Engineer: The target is a YbhB/YbcL family Raf kinase inhibitor-like protein from Pseudomonadota.

Target sequence: MKTLLTTALAVSTFCSASAMAATFTLTSQDIAEGHKMHRSFEYAGFGCQGDNLSPQLSWQNVPEGTKSFAITAYDPDAPTGSGWWHWSVINLPASLASLPRGADMTKLGAREMRNDYGQHAFGGACPPKGHGMHRYQFIVWALPEEKLALDENSSAALVGFMLNSMTLGKATLTATYVR

Starting minibinder sequence: SKVEEYLDSPEFKRELRRFIRENFSRNPDRDRVYDKLHEKIKPLGRDNRKIFDKMSRERKRELFGGLLEQIGEWIEMNNFDPAKQGDYIIDELF

A model of the two together, with the target as the first chain:
């Protein structure tokens, strides 16, 4: 007569322990894991005629001790030998849990670092025609300090090294694009 | 600071010298390249000391050793010529 109660308690104990471990997660209203992006997020230049907008991003279950965020967008499939850094943003306030489409980083007190287009901005997708589907890895990085101190002209590679060295955790959303 | 003490330590200097031997062996000015890279890494540590000083010495060793390893990979992937482009490579990274 108490067998169902004992089974339910054991299941609750295991489920409660497992279910309490929430994962730092990146989502978007504009892009989705494994799906082709809209042309809104294509570059304007290099033969690309997109709108060059950064996508809307949202994140949840932020690591404890987070004092700022960084955002990167990286194409590992670019035929350069070293990929292509589309976006590197540092010093986003820890109070944020999202960015609107085409967000103005200056108004947020953040810094956009030099991307591989040579611009301090978001640069949209521009895979060569006929090269096939490219991956675009959007990553939010949780950091333990309000500011990361880097020279204005620091390479995207150096920004990436610093983020990897000090992050409390990261969340990835990988979209695709092809022309 | 603890990160400045580490970056001036004999241990780190040995790792940096090894890195220069491995990546700039054919550069006739590699002692100058060593000095330049060291002088670029020190302010990276100092200016972010609030982050690095909280780390153990072992963690600092891992991070800065990993930085040197990743620089070596970056040099190869970008098809730089370290025999001729020592200053340019360091300036391009930092």

Analyst: Every structure and binding outcome discussed here is computed, not measured.

Engineer: With the starting binder as the template, what does Q70F do?

Analyst: Binder Gln70, in helix 4, rests against target Phe161. The design comes out far behind in the prediction. It has no reliable bound arrangement, so contacts cannot explain the loss.

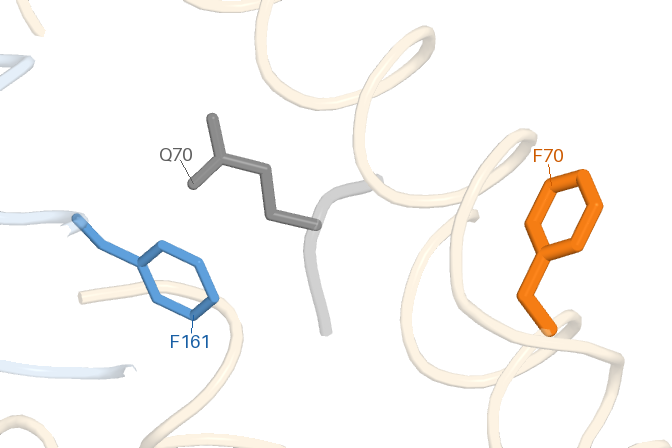
Q70F is laid onto the template's pose near target Phe161, with the old side chain gray, the new one orange and the target blue. Throughout, dashed lines are the polar contacts of just the one model drawn; the text follows the consensus of the predictions, so the two can differ.

Engineer: What about N48Y?

Analyst: Asn48, in binder helix 3, touches target Ala149 and hydrogen-bonds to its backbone. The prediction puts tyrosine far behind, with no trustworthy placement of the binder. A large ring may fit poorly where a small amide meets the target backbone.

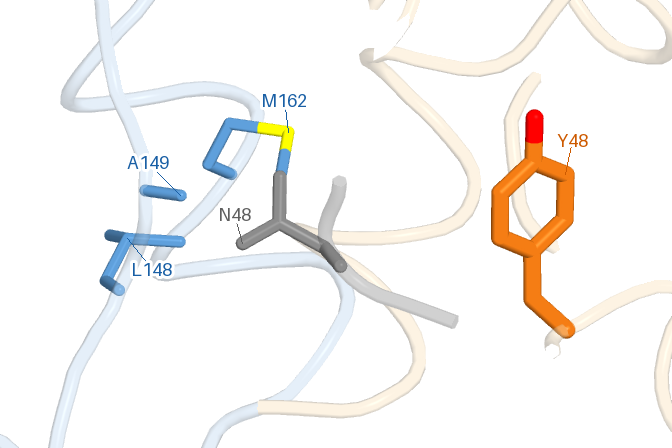
N48Y is laid onto the template's pose beside target Leu148, Ala149 and Met162.

Engineer: And R59S?

Analyst: Binder Arg59, in helix 4, only grazes target Ser165. This design falls far behind, and its modelled position is uncertain. So light a contact does not explain so large an effect.

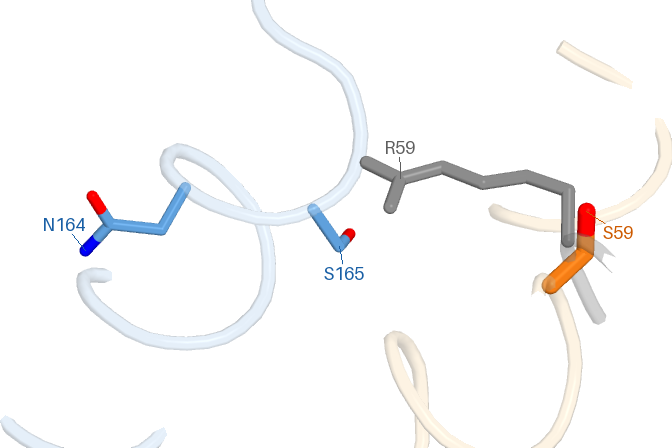
R59S is laid onto the template's pose near target Asn164 and Ser165.

Engineer: How does F94N fare?

Analyst: Phe94, at the binder's tail, lies against target Leu158. Asparagine comes out behind in the prediction. It touches target Asn153 and hydrogen-bonds to its backbone, while binder Leu44 and Phe52 pick up target Leu158 and Met166, respectively. These gains apparently cannot replace the ring's hydrophobic contact.

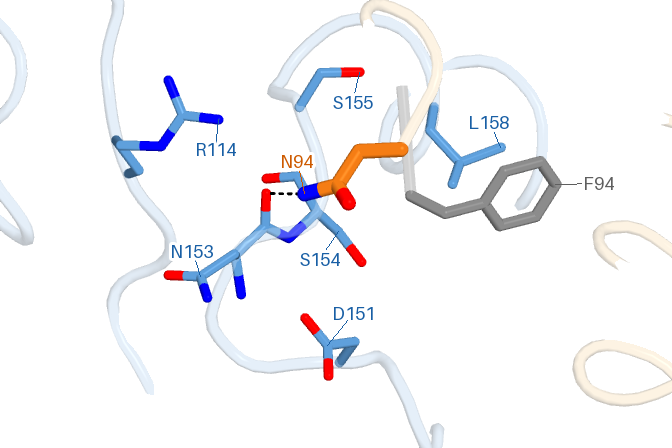
F94N is shown with target Asn153, Ser154, Ser155 and Leu158.

Engineer: What happens with N48W?

Analyst: It replaces the binder amide that bonds to target Ala149. The design lands far behind, without a dependable predicted complex. As with tyrosine, bulk is a plausible cause.

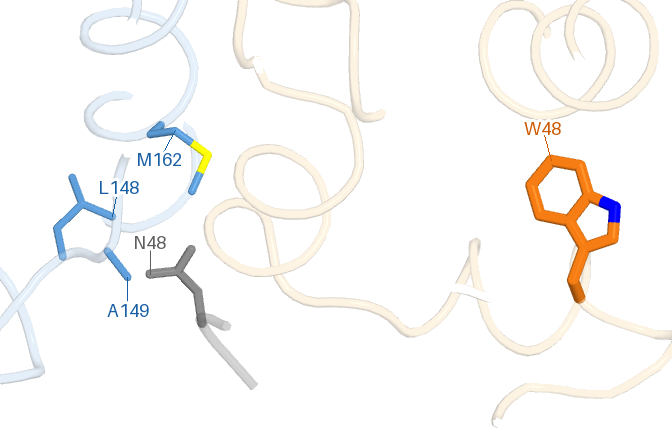
N48W is laid onto the template's pose beside target Leu148, Ala149 and Met162.

Engineer: What does P43K do?

Analyst: Pro43, in binder helix 3, has no consistent contact with the target. Lysine comes out far ahead in the prediction, and this design becomes the template. Lys43 forms a salt bridge with target Asp151, and binder Phe94 gains backbone hydrogen bonds with target Ser154, though binder Asp47 now sits near the like charge of Asp151. The new charge pair probably helps, and removing proline may also steady the helix.

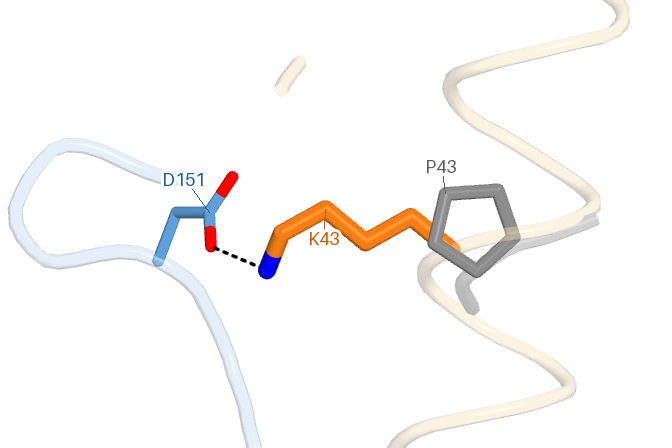
P43K is shown with target Asp151.

Engineer: And L63F on that template?

Analyst: Binder Leu63, in helix 4, touches target Ser165. The prediction places this design ahead, so the template now carries P43K/L63F. The ring keeps that contact and reaches target Phe161 and Met162, while binder Phe52 loses Met162. A broader side chain likely covers this hydrophobic face of the target helix better.

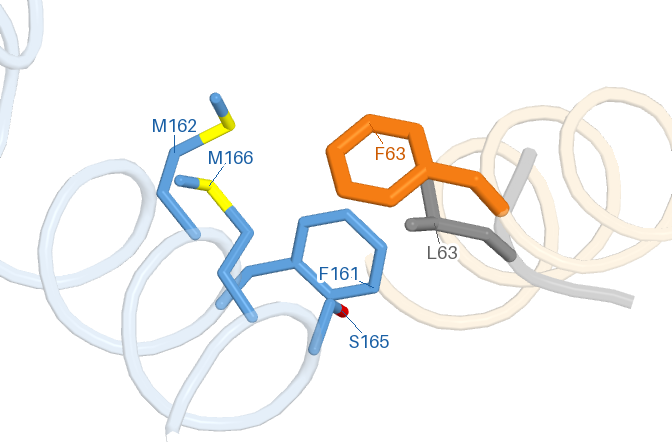
L63F is shown with target Phe161, Met162, Ser165 and Met166.

Engineer: How does N48W do in this background?

Analyst: Binder Asn48 still bonds to the backbone of target Ala149. Tryptophan again comes out far behind. It keeps a bond to that backbone and touches target Leu148, Leu150, Met162 and Met166, but binder Lys54 loses its salt bridge to target Glu145, and binder Arg59 loses a hydrogen bond to the backbone of target Ser165. The ring may make room for itself by shifting the surrounding interface.

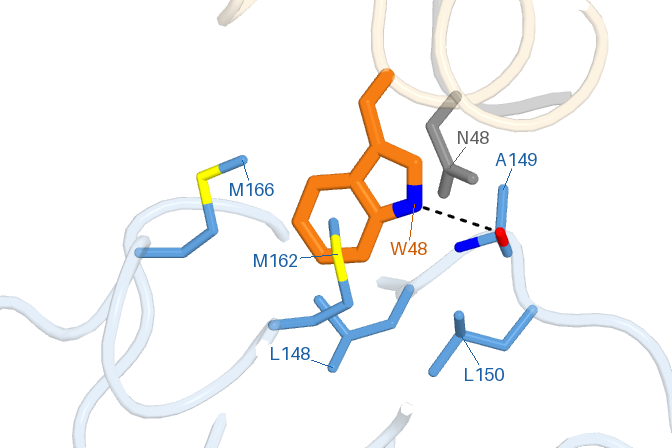
N48W is shown with target Leu148, Ala149, Leu150, Met162 and Met166.

Engineer: What about D47T/F63Q?

Analyst: Binder Asp47 sits near target Asp151, and binder Phe63 covers target Phe161, Met162 and Ser165. The pair ends up far behind in the prediction. Thr47 just brushes target Ala149, and Gln63 retains only Ser165. Lost hydrophobic coverage may outweigh any relief of charge repulsion, though neither substitution is isolated.

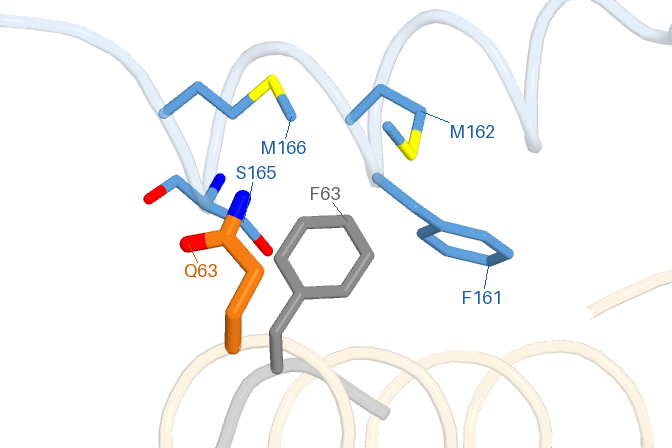
F63Q is shown with target Phe161, Met162, Ser165 and Met166.

Engineer: And L44P?

Analyst: Leu44, in binder helix 3, leans on target Met162. Proline puts the design far behind. It hardly reaches target Leu150, and binder Phe63 loses target Phe161. Proline probably both removes a useful hydrophobic contact and distorts the helix.

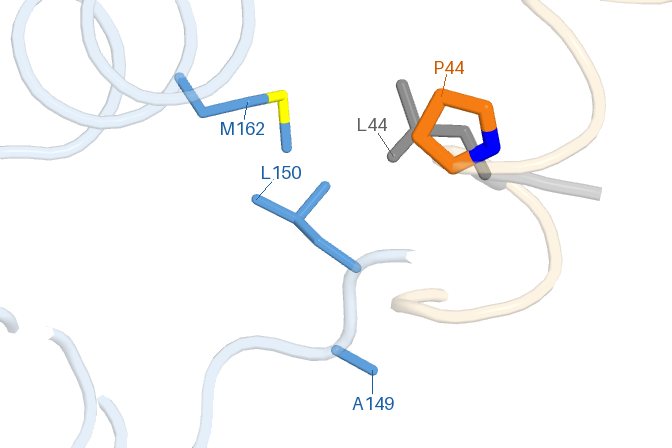
L44P is shown with target Ala149, Leu150 and Met162.

Engineer: What comes of L93Q?

Analyst: Binder Leu93, in helix 5, hydrogen-bonds through its backbone to target Ser155 and touches target Leu158. The prediction is about level, and the template stays. Gln93 keeps the backbone bonds and trades the Leu158 contact for another bond to Ser155. The backbone may matter more than the side chain here.

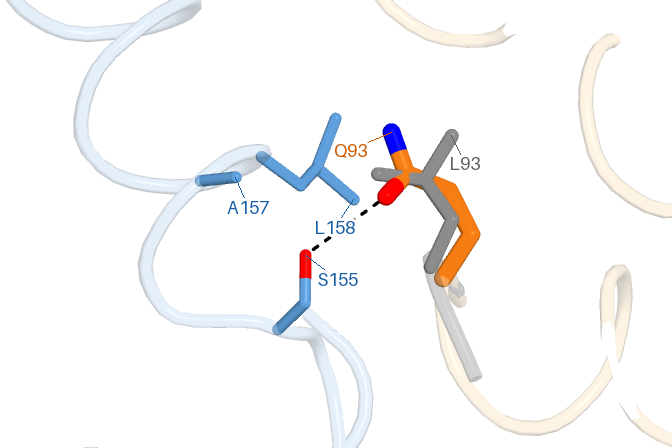
L93Q is shown with target Ser155, Ala157 and Leu158.

Engineer: How about L44P/Q70V?

Analyst: Binder Leu44 meets target Met162, and binder Gln70 meets target Phe161. This design comes out far behind, with no convincing bound model. Proline alone is already costly, so valine's share is unknown.

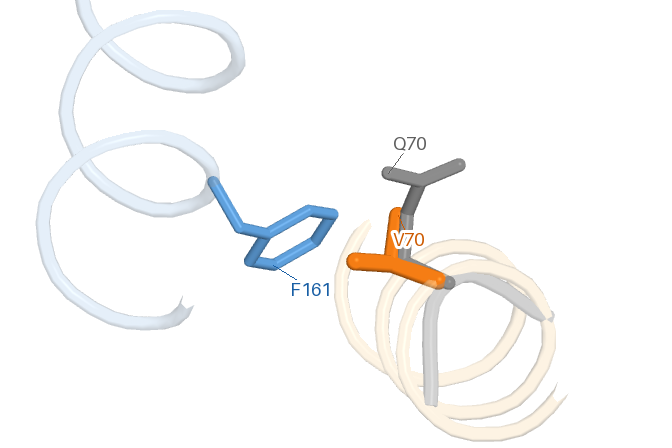
Q70V is laid onto the template's pose near target Phe161.

Engineer: What does K54E/M77Q do?

Analyst: Lys54, in binder helix 3, pairs with target Glu145 but sits near target Lys67, while Met77, in binder helix 4, touches target Ser82. The design comes out roughly even and is not carried forward. Glu54 has no steady partner, and Gln77 skims target Gly81 and Ser82. Target Phe161 loses binder Phe63 but gains binder Ile71 and Trp74. Losing an attraction and a repulsion together may balance out, as may the exchanged contacts.

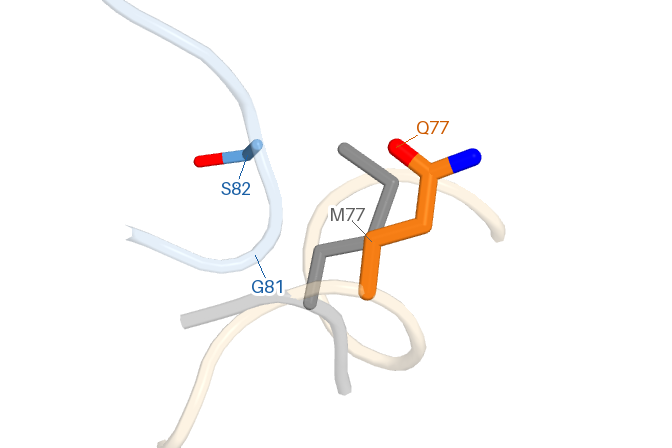
M77Q is shown with target Gly81 and Ser82.

Engineer: And L67Y/L93Y?

Analyst: Binder Leu67, in helix 4, contacts target Phe161, and binder Leu93 meets target Ser155 and Leu158. The prediction leaves this pair far behind. Both tyrosines keep those contacts, with Tyr67 adding target Leu158 and Tyr93 adding target Ala157, but binder Leu44 loses target Met162. The extra bulk may shift the binder, though neither ring can be singled out.

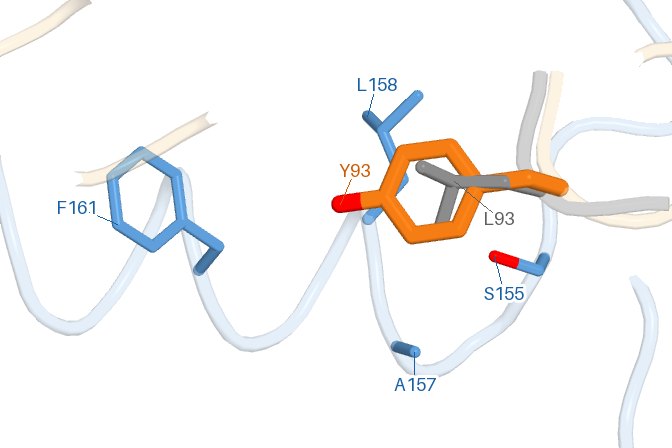
L93Y is shown with target Ser155, Ala157, Leu158 and Phe161.

Engineer: What happens with I51H/Q70F?

Analyst: Ile51, in binder helix 3, lies against target Glu145 and Met166, and binder Gln70 against target Phe161. The design comes out ahead in the prediction and becomes the template. His51 keeps the same partners, while Phe70 spans target Ala157, Leu158 and Phe161. Wider hydrophobic coverage may help, but Q70F alone falls far behind on the starting binder, so its effect may depend on His51 or on P43K/L63F. Neither new substitution can take sole credit.

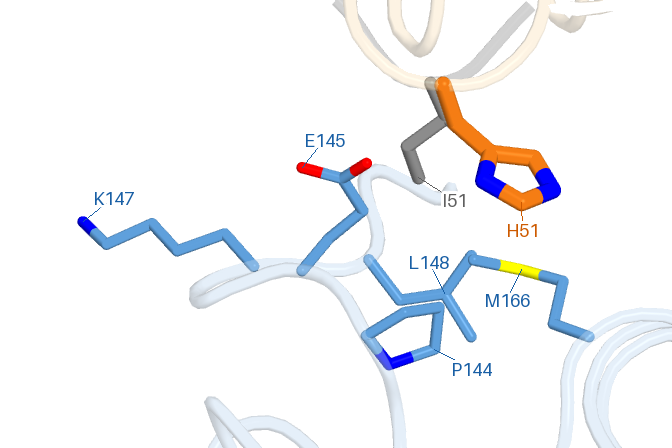
I51H is shown with target Pro144, Glu145, Lys147, Leu148 and Met166.

Engineer: How does L44E fare?

Analyst: Binder Leu44 still rests on target Met162. Glutamate comes out behind. It makes only glancing contact with target Ala149 and Leu150, and a charged group probably suits this hydrophobic spot poorly.

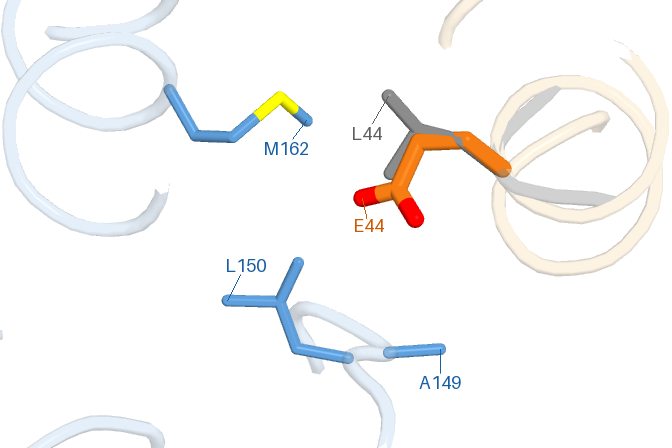
L44E is shown with target Ala149, Leu150 and Met162.

Engineer: What about L93I?

Analyst: Binder Leu93 bonds to target Ser155 and touches target Leu158. The prediction is essentially unchanged, so the template keeps leucine. Ile93 loses Leu158 but retains the backbone bonds, again suggesting that this side-chain contact is dispensable.

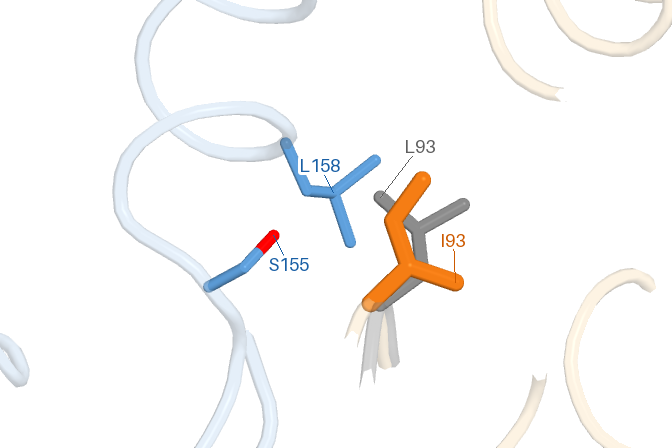
L93I is shown with target Ser155 and Leu158.

Engineer: Which design is best overall?

Analyst: The one carrying P43K/I51H/L63F/Q70F, which comes out far ahead of the starting binder in the prediction and has a confidently modelled interface.

Its sequence: SKVEEYLDSPEFKRELRRFIRENFSRNPDRDRVYDKLHEKIKKLGRDNRKHFDKMSRERKREFFGGLLEFIGEWIEMNNFDPAKQGDYIIDELF

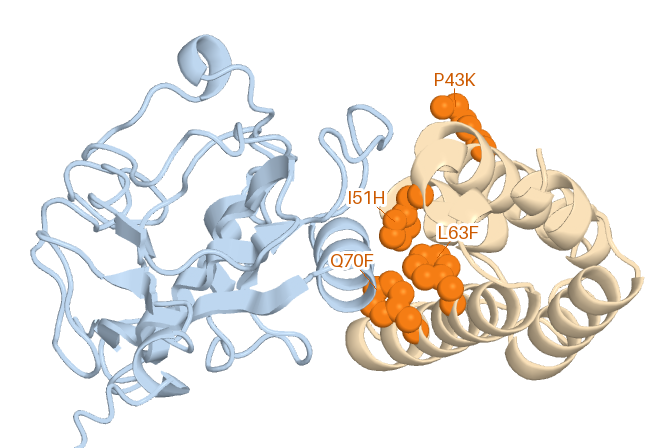
The whole final complex is shown with the target pale blue, the binder pale orange and the side chains that differ from the start as orange spheres.

Engineer: What does this target want from a binder?

Analyst: The predictions favor hydrophobic coverage of the target helix bearing Ala157, Leu158, Phe161 and Met162. The binder supplies it with leucines at 44 and 67 and phenylalanines at 63 and 94, plus Phe70, which is favored only alongside His51 in the P43K/L63F background. Around that patch they favor binder Lys43 opposite target Asp151, a small amide at 48 for the backbone of target Ala149, and backbone bonds from 93 to target Ser155, where leucine, isoleucine and glutamine all serve. They also favor keeping binder Arg59, for unclear reasons, while binder positions 54 and 77 tolerate K54E/M77Q.

In the binder, they disfavor proline at 43 or 44, large rings at 48, the tyrosine pair at 67 and 93, polar replacements at 44 or 94, and D47T/F63Q. Extra contacts from a bulky side chain are no assurance of better predicted binding, since the rest of the interface may pay for them.